The starting design was an antibody Fv set against the host attachment protein of an Alphaproteobacteria bacterium. VH lay along an extended target loop, while VL mainly covered a neighbouring helix.

Target sequence: MKKKITWIVVADGAHASIFQNDGPGKGITPTRYTQLTGDTRRSSEIASDGPGKTHSRGGHVQSAMEPSSDPHEQAAQDFIAHIADLLSNAHKAQEFERLILVAPPQALGDLRAALPADVSDLVSGELHKDLTHATIPDITEHLGDVLAV

Starting design: VH: DVQLQESGPSLVKPSQTLSLTCSVTGDSITNNVWSWIRKFPGNRLEYMGYVIYEGKTGYNPSLKSRISITRDTSKNQYYLDLNSVTTEDTATYYCANLNNGYWGQGTLVTVSA VL: DIVLTQSPATLSVTPGNSVSLSCRASQSVYRLLHWYQQKSHESPRLLIKFAKFLESGIPSRFSGSGSGTDFTLSINSVETEDFGMYFCQQDLSPHLTFGGGTKLEIK

Modelled complex:
């Protein structure tokens, strides 16, 4: 039986690592895309570096603002979009045949929205957890629900 | 903080093997990806390859027939071997973790008869 | 291989003025492009990752922009400590490549 190469994306809005599984019982190994970091600066620093840094006042509107108006959340969405770009290129290069996504709900939603259809169709499992700080053994244990590692 | 330091000979004769060591402190080499890069005279940088967890490697295709990157987890070191060198392999060699932007100081290796 | 062409090869600037450095890729690298500074006798220093994310500890006068094939590193109000070499690097499979560099020197 031919082995399927699976990539496992472990991400949140500022951190990501991509692992590879070479088939059932083979565990996971890092790819060269490990311990990637996005923009971790505070929201005030992000706003001062880009457009829209003085938009939206909370005076007559409750402070529970829409996530897309928060510069910190915008940076997280941009980082996730870069991870999606990486996956799209790796798919064109035939580096994986199946995809597992591991991310907290917001980052997972952002990643699903950013993936093109041909890559999104390769997603065979999802874990709604932030495992970006977990060890490889811990990640492997959680993957048992979605992959024969 | 993570620190990387290259060591090895500064002079190698043509046709010999260039062997370098990178010593890593502040992180375990089993936790990340560790690369070799070289800078030629004239400031051209060339990515040579990497080693990751369990010893898996990836090499620049132009070097694939001559390069070997290995590691010793007990010493927290990884190594570059470049076989059959010529004067065109004269360069400053860096070990690095590119994902997090950590570089060694670099070591100049001259290949000369 | 993805070729990164940096221009100009040398850029002379008086401190206090602003500059832009160009990096052009031979094919789309999306936003998977990084910028490094290297001063004489030092190792490369990561400035910007993923085209626009400023690395921690890098002054805010540095910024990056672009996607696809055309990328720009901008330095607002150049300081004397900024002189040196600047390299772009793409992080797209199958292997990484660097640009030829731009030397930023005092006018």
């Amino acid at each position: 039986m031919k082995k399927k190469i699976t990539w496992i994306v472990v991400a949140d809005g500022a951190h990501a690592s991509i692992f590879q599984n070479d088939g059932p019982g083979k565990g996971i190994t890092p790819t060269r895309y490990t311990q990637l970091t996005g923009d971790t600066r505070r929201s005030s620093e992000i706003a001062s570096d880009g457009p829209g840094k003085t938009h939206s006042r909370g005076g007559h509107v409750q402070s529970a603002m829409e996530p897309s108006s928060d510069p910190h959340e915008q940076a997280a969405q941009d980082f996730i979009a870069h991870i999606a770009d990486l996956l799209s290129n790796a798919h064109k290069a035939q580096e994986f045949e199946r995809l597992i996504l591991v991310a907290p709900p917001q980052a997972l939603g952002d990643l699903r929205a950013a993936l093109p259809a041909d890559v999104s169709d390769l997603v065979s499992g999802e874990l709604h957890k932030d495992l970006t700080h977990a060890t490889i053994p811990d990640i492997t244990e959680h993957l048992g629900d979605v992959l024969a590692v | 903080d993570v620190q990387l330091q290259e060591s090895g000979p500064s002079l190698v004769k043509p046709s010999q093997t260039l062997s370098l060591t990178c010593s890593v402190t502040g992180d375990s080499i089993t936790n990340n990806v560790w690369s070799w890069i070289r800078k030629f005279p004239g400031n051209r940088l060339e990515y040579m390859g990497y080693v990751i967890y369990e010893g898996k490697t990836g090499y620049n295709p132009s070097l694939k027939s001559r390069i070997s990157i290995t590691r010793d987890t007990s010493k927290n070191q990884y190594y570059l071997d470049l076989n059959s060198v010529t004067t065109e392999d004269t360069a400053t060699y860096y070990c690095a973790n590119l994902n997090n932007g950590y570089w060694g100081q670099g070591t100049l290796v001259t290949v000369s008869a | 291989d993805i070729v990164l062409t940096q221009s100009p090869a040398t850029l002379s600037v008086t401190p206090g003025n602003s500059v832009s450095l160009s990096c052009r890729a031979s094919q789309s690298v999306y936003r998977l492009l990084h910028w490094y500074q290297q001063k004489s006798h030092e190792s490369p220093r990561l400035l910007i990752k993923f085209a626009k994310f400023l690395e921690s500890g890098i002054p805010s006068r540095f910024s990056g922009s672009g996607s696809g094939t055309d990328f720009t590193l901008s330095i607002n109000s150049v300081e004397t400590e900024d002189f040196g070499m600047y390299f772009c690097q793409q992080d797209l499979s199958p292997h990484l490549t660097f640009g030829g560099g731009t030397k930023l020197e005092i006018k």

Numbering is sequential along each chain; binder residues are marked VH or VL, and unmarked numbered residues are the target's. VH followed the loop from Thr29 to Leu36, VL met the helix from Asp78 to Lys92, and both chains converged on Arg32. All structures and binding outcomes here came from prediction, and none was measured.

## Design 1: VL 32 and 53

VL leucine 32 went to asparagine and VL phenylalanine 53 to tyrosine. The leucine had rested on Leu86, and the phenylalanine against Gly38, Asp39, Asp78, Phe79 and His82. Given both mutations, the design was expected to bind far less well than its parent, the starting design. No reliable pose emerged. Adding polarity at two hydrophobic contacts was probably costly, though their effects could not be separated.

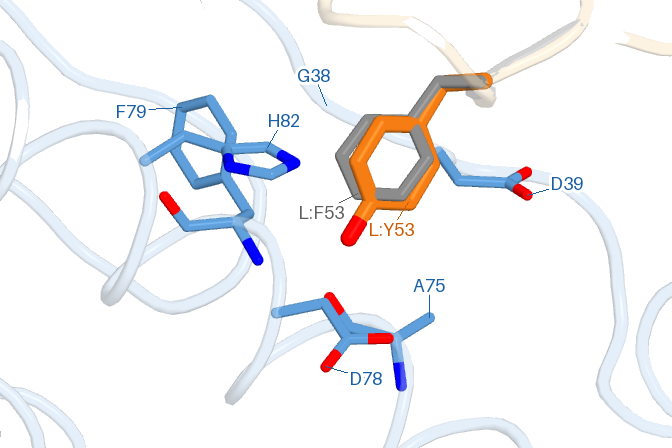
VL phenylalanine 53 to tyrosine, overlaid on the parent's pose near Asp78, Phe79 and His82, with the old side chain gray, the new one orange and target residues blue. The close-ups each come from a single predicted structure, whose polar contacts are dashed; the description keeps to bonds found in a majority of the models.

## Design 2: VH 99

VH asparagine 99, which hydrogen-bonded to the backbone of Arg32 and Thr34 and leaned on Leu36, became serine. Taken on its own, this appeared to disfavor predicted binding. The complex could not be modelled confidently, but serine is probably too short to bridge both backbone sites as the amide had.

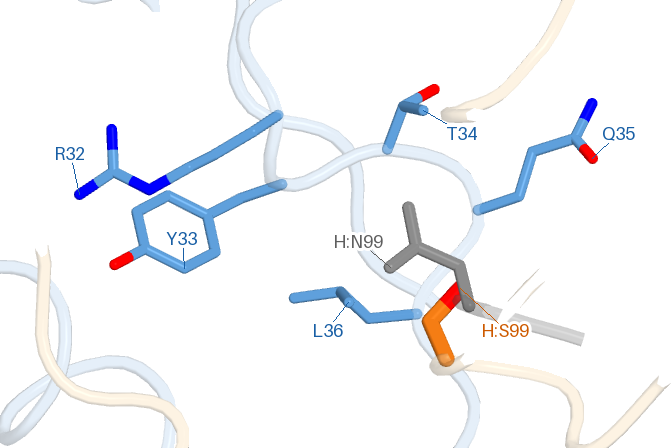
VH asparagine 99 to serine, beside the target stretch from Arg32 to Leu36.

## Design 3: VL 30

VL tyrosine 30 to aspartate replaced a ring that lay on Asp85 and Asn89 and hydrogen-bonded to Lys92. Against the parent, it was predicted to tie on binding, and was not kept. The aspartate still touched Asp85 despite their like charges, suggesting that the tyrosine's contacts contributed little.

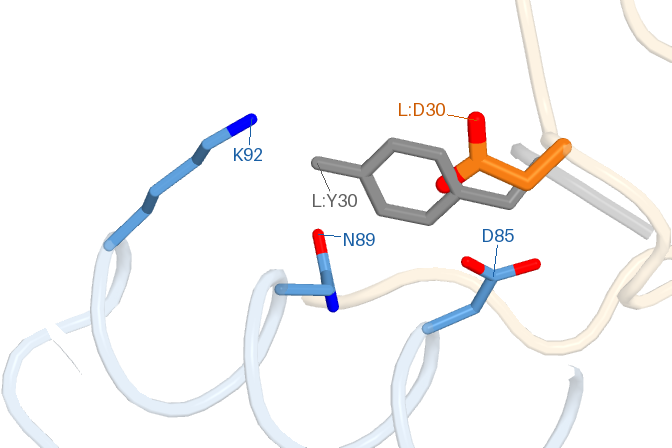
VL tyrosine 30 to aspartate, with Asp85, Asn89 and Lys92.

## Design 4: VH 31 and VL 30

VH asparagine 31 went to glutamine, and the same VL tyrosine 30 to proline. The asparagine's backbone had hydrogen-bonded to Gln35. For this pair, computed binding held about level, and the parent stayed. Glutamine only grazed Gln35, proline kept the contacts with Asp85 and Asn89, and VL Lys49 lost its packing against Thr37. Both mutated positions seemed fairly tolerant.

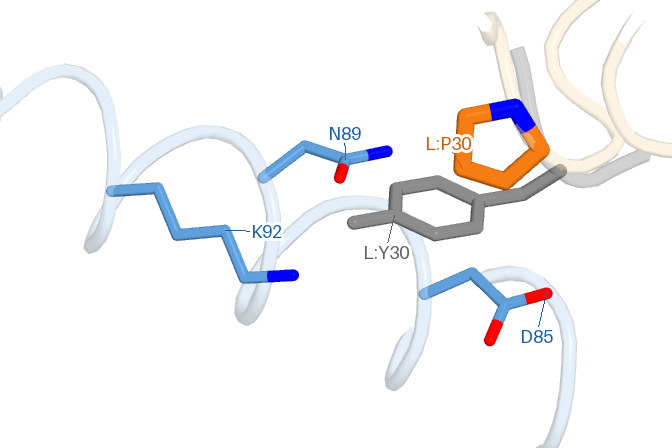
VL tyrosine 30 to proline, with Asp85, Asn89 and Lys92.

## Design 5: VL 50

VL phenylalanine 50, which lay against His82 and hydrogen-bonded to it through its own backbone, became threonine. With this mutation, the Fv was expected to bind less tightly. Its placement was uncertain, but a small branched side chain probably could not cover the histidine as an aromatic ring had.

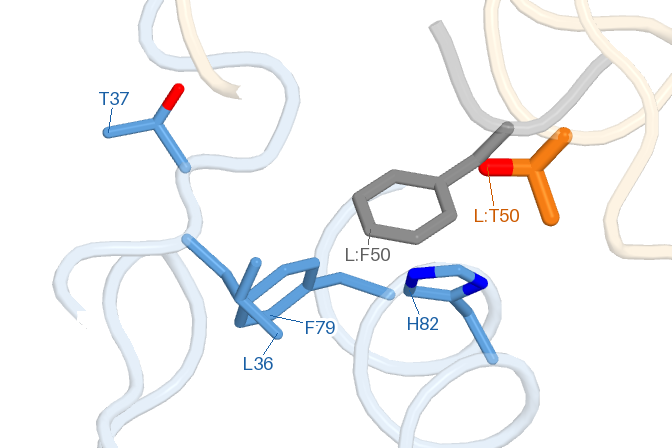
VL phenylalanine 50 to threonine, with Leu36, Thr37, Phe79 and His82.

## Design 6: VL 96

VL leucine 96 to serine changed a residue that only brushed Arg32. Given the serine, the design was expected to surpass the parent in binding, and it became the new parent. Serine made no lasting target contact, and packing was lost between VL Lys49 and Thr37 and between VL Phe53 and Gly38. These contacts did not explain the gain; perhaps a smaller residue let CDR-L3 settle differently.

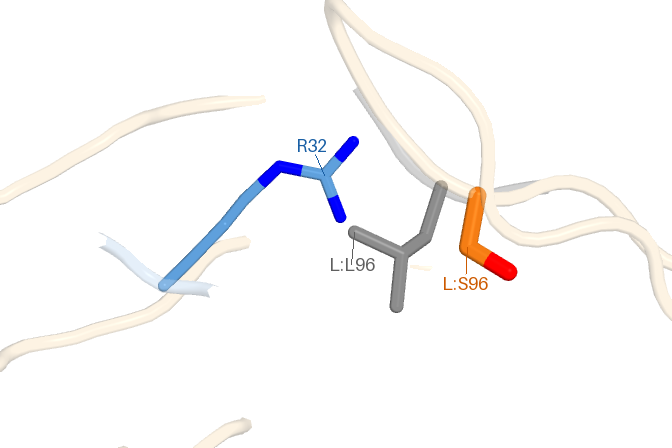
VL leucine 96 to serine, with Arg32.

## Design 7: VL 93

VL serine 93 became lysine. In the new parent, the serine hydrogen-bonded to Arg32 and Glu95 and, through its backbone, to Tyr33. By itself, the mutation appeared to weaken modelled binding. Lysine merely skimmed Arg32 and Asn89, although VL Phe50 and VL Phe53 each regained a contact. A long cation beside Arg32 was probably a poor substitute for those short hydrogen bonds.

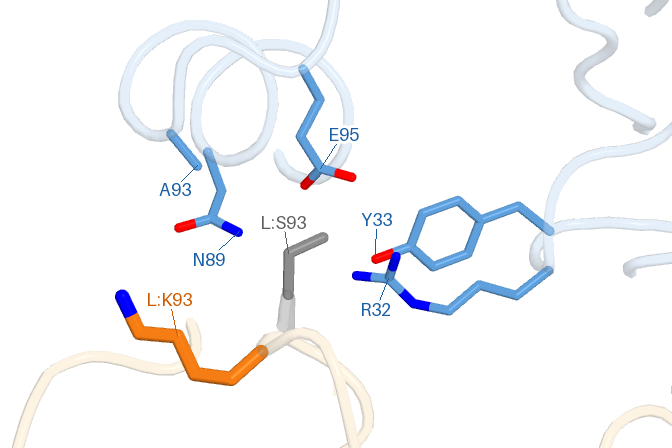
VL serine 93 to lysine, with Arg32, Tyr33, Asn89 and Glu95.

## Design 8: VH 32 and 33

VH asparagine 32 went to serine and VH valine 33 to leucine. The asparagine had packed against and hydrogen-bonded to Gln35, while the valine lightly touched Arg32 and Thr34. Against the parent, the pair lost heavily on predicted binding. Serine kept the hydrogen bond and leucine pressed on Arg32, but the VL Asp91 salt bridge to Arg32 and the VL Ser93 bond to Glu95 disappeared. Crowding at Arg32, reduced packing on Gln35, or both may have been responsible.

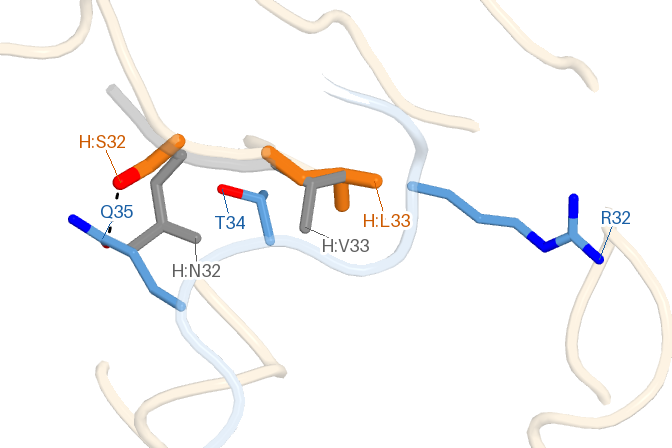
VH asparagine 32 to serine and VH valine 33 to leucine, with Arg32, Thr34 and Gln35.

## Design 9: VL 95

VL histidine 95, in marginal contact with Arg32, became leucine. The computed consequence was weaker binding. Leucine found no steady partner, and while VL regained contacts with Thr37, Gly38 and His82, VH Asn31 lost its bond to Gln35 and VH Tyr50 its packing on Arg32. The VH losses may have outweighed the VL gains.

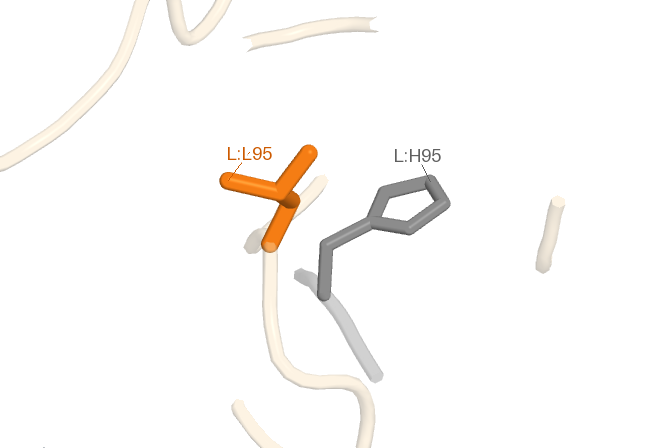
VL histidine 95 to leucine, with no target residue near enough to draw.

## Design 10: VL 91 and 95

VL aspartate 91 to asparagine was combined with VL histidine 95 to leucine. The aspartate had formed a salt bridge with Arg32, which the histidine scarcely reached. With both mutations, the Fv was expected to bind more tightly, and it became the parent. Asparagine only grazed Arg32 and Tyr33, leucine had no stable contact, and the backbone of VH Asn31 gained a hydrogen bond to Thr34.

Since the leucine alone had been unfavorable, the asparagine appeared to make the difference, at least alongside it. Burying a carboxylate may have cost more in desolvation than the salt bridge repaid.

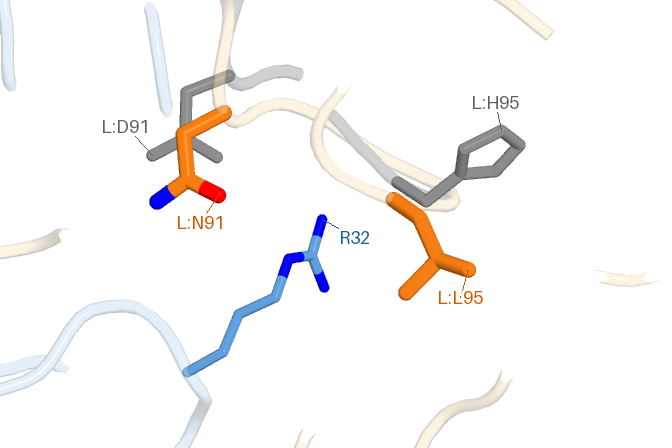
VL aspartate 91 to asparagine and VL histidine 95 to leucine, with Arg32.

## Design 11: VL 94

VL proline 94, which just reached Arg32, became alanine. Given this mutation, the design was expected to fall short of the parent in binding. Alanine packed against Arg32 and the VL Leu92 backbone bonded to Tyr33, but VL Ser93 lost its bonds to Tyr33 and Glu95. Proline's rigidity had probably held that serine in place.

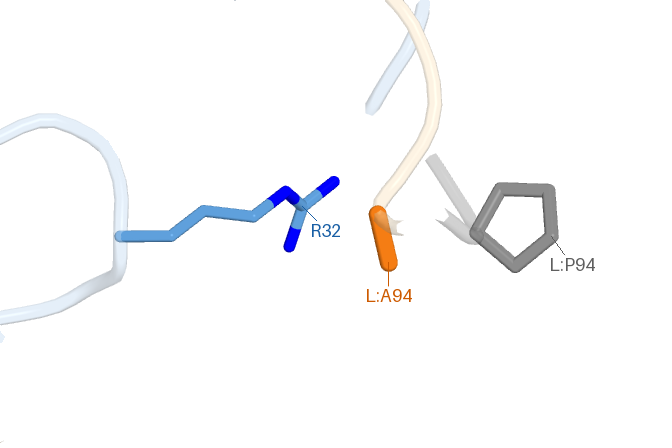
VL proline 94 to alanine, with Arg32.

## Design 12: VL 94

VL proline 94 to glutamate put an acid at the same glancing contact with Arg32. Taken alone, it appeared to disfavor predicted binding. Glutamate lay against Arg32 without forming a salt bridge, the hydrogen bonds shifted as they had with alanine, and VH Tyr50 came off Arg32. That two such different side chains did much the same pointed to the missing proline as the cause.

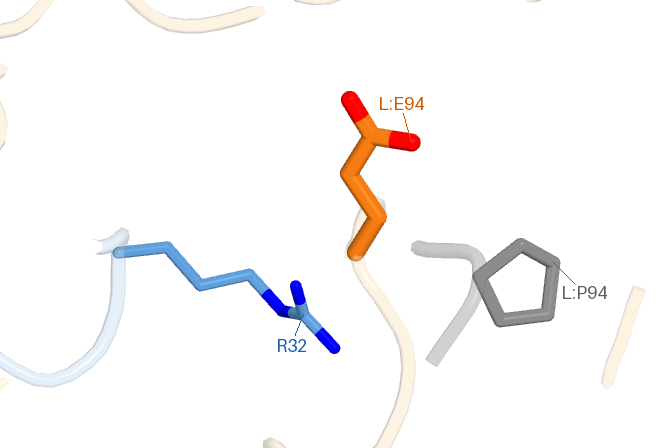
VL proline 94 to glutamate, with Arg32.

## Design 13: VL 32

VL leucine 32, by now nestled against His82, Asp85 and Leu86, became tyrosine. Against the parent, it was predicted to lose on binding by a wide margin. No dependable pose was found. The ring was probably too large and its hydroxyl too polar for this spot, consistent with the earlier result for the pair containing asparagine here.

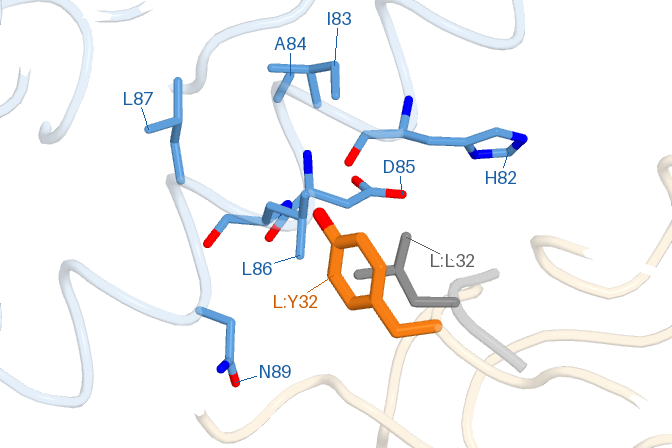
VL leucine 32 to tyrosine, overlaid on the parent's pose near His82, Asp85, Leu86 and Asn89.

## Design 14: VH 100 and VL 30

VH asparagine 100 went to serine and VL tyrosine 30 to valine. The asparagine had hydrogen-bonded to the Gln35 backbone, and the tyrosine lay across Asp85, Ser88 and Asn89. For this pair, computed binding worsened sharply. Serine hardly reached Gln35, and valine kept only Asp85. VL gained contacts at Asp78 and His82, but VH Asn31 and VL Ser93 lost their hydrogen bonds. The earlier tolerance at VL 30 made the serine the likelier cause, though neither mutation was tried alone.

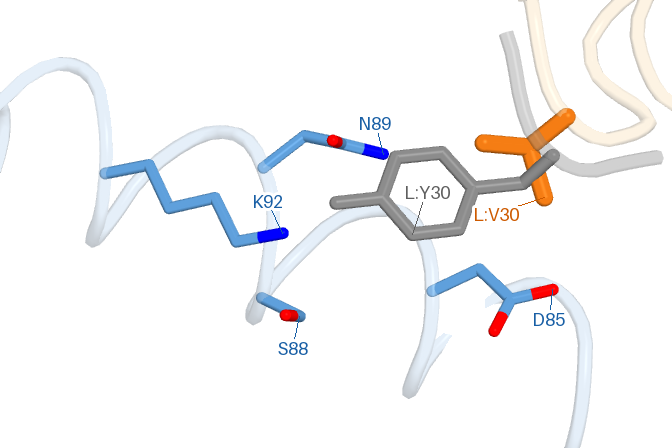
VL tyrosine 30 to valine, with Asp85, Ser88, Asn89 and Lys92.

## What the predictions favored

Design 10 was the best overall, predicted to bind far better than the start. It carried VL aspartate 91 to asparagine, VL histidine 95 to leucine and VL leucine 96 to serine.

Final design: VH: DVQLQESGPSLVKPSQTLSLTCSVTGDSITNNVWSWIRKFPGNRLEYMGYVIYEGKTGYNPSLKSRISITRDTSKNQYYLDLNSVTTEDTATYYCANLNNGYWGQGTLVTVSA VL: DIVLTQSPATLSVTPGNSVSLSCRASQSVYRLLHWYQQKSHESPRLLIKFAKFLESGIPSRFSGSGSGTDFTLSINSVETEDFGMYFCQQNLSPLSTFGGGTKLEIK

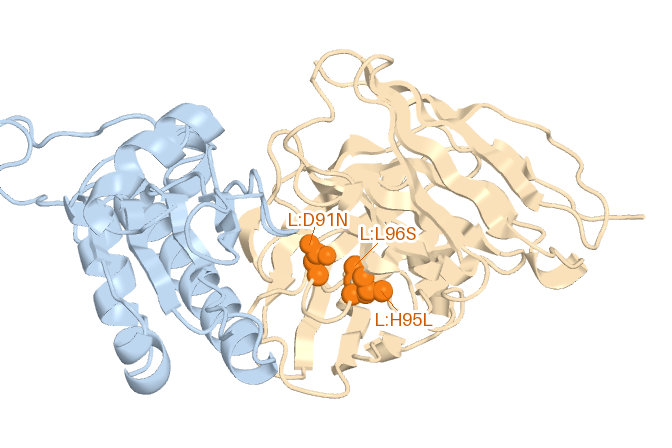
The final complex, with the target pale blue, the binder pale orange and side chains that differ from the start as orange spheres.

Along the target loop, the predictions favored amides able to reach its backbone, at VH Asn99 and probably VH Asn100. On the helix, they favored a medium-sized aliphatic residue at VL 32 and an aromatic ring at VL 50 against His82. VL Phe53 added packing there, and VL Arg31 and VL Lys52 paired with Asp85 and Asp78, though none of these three was tested alone.

Around Arg32, the preference was for a small hydrogen-bonding residue at VL 93, proline at VL 94, serine at VL 96, and neutral VL Asn91 together with VL Leu95. VL 30 seemed more forgiving. The predictions argued against shortening the CDR-H3 amides, putting bulky or polar groups at VL 32, and disturbing the serine and proline of CDR-L3, even with a charge that looked complementary.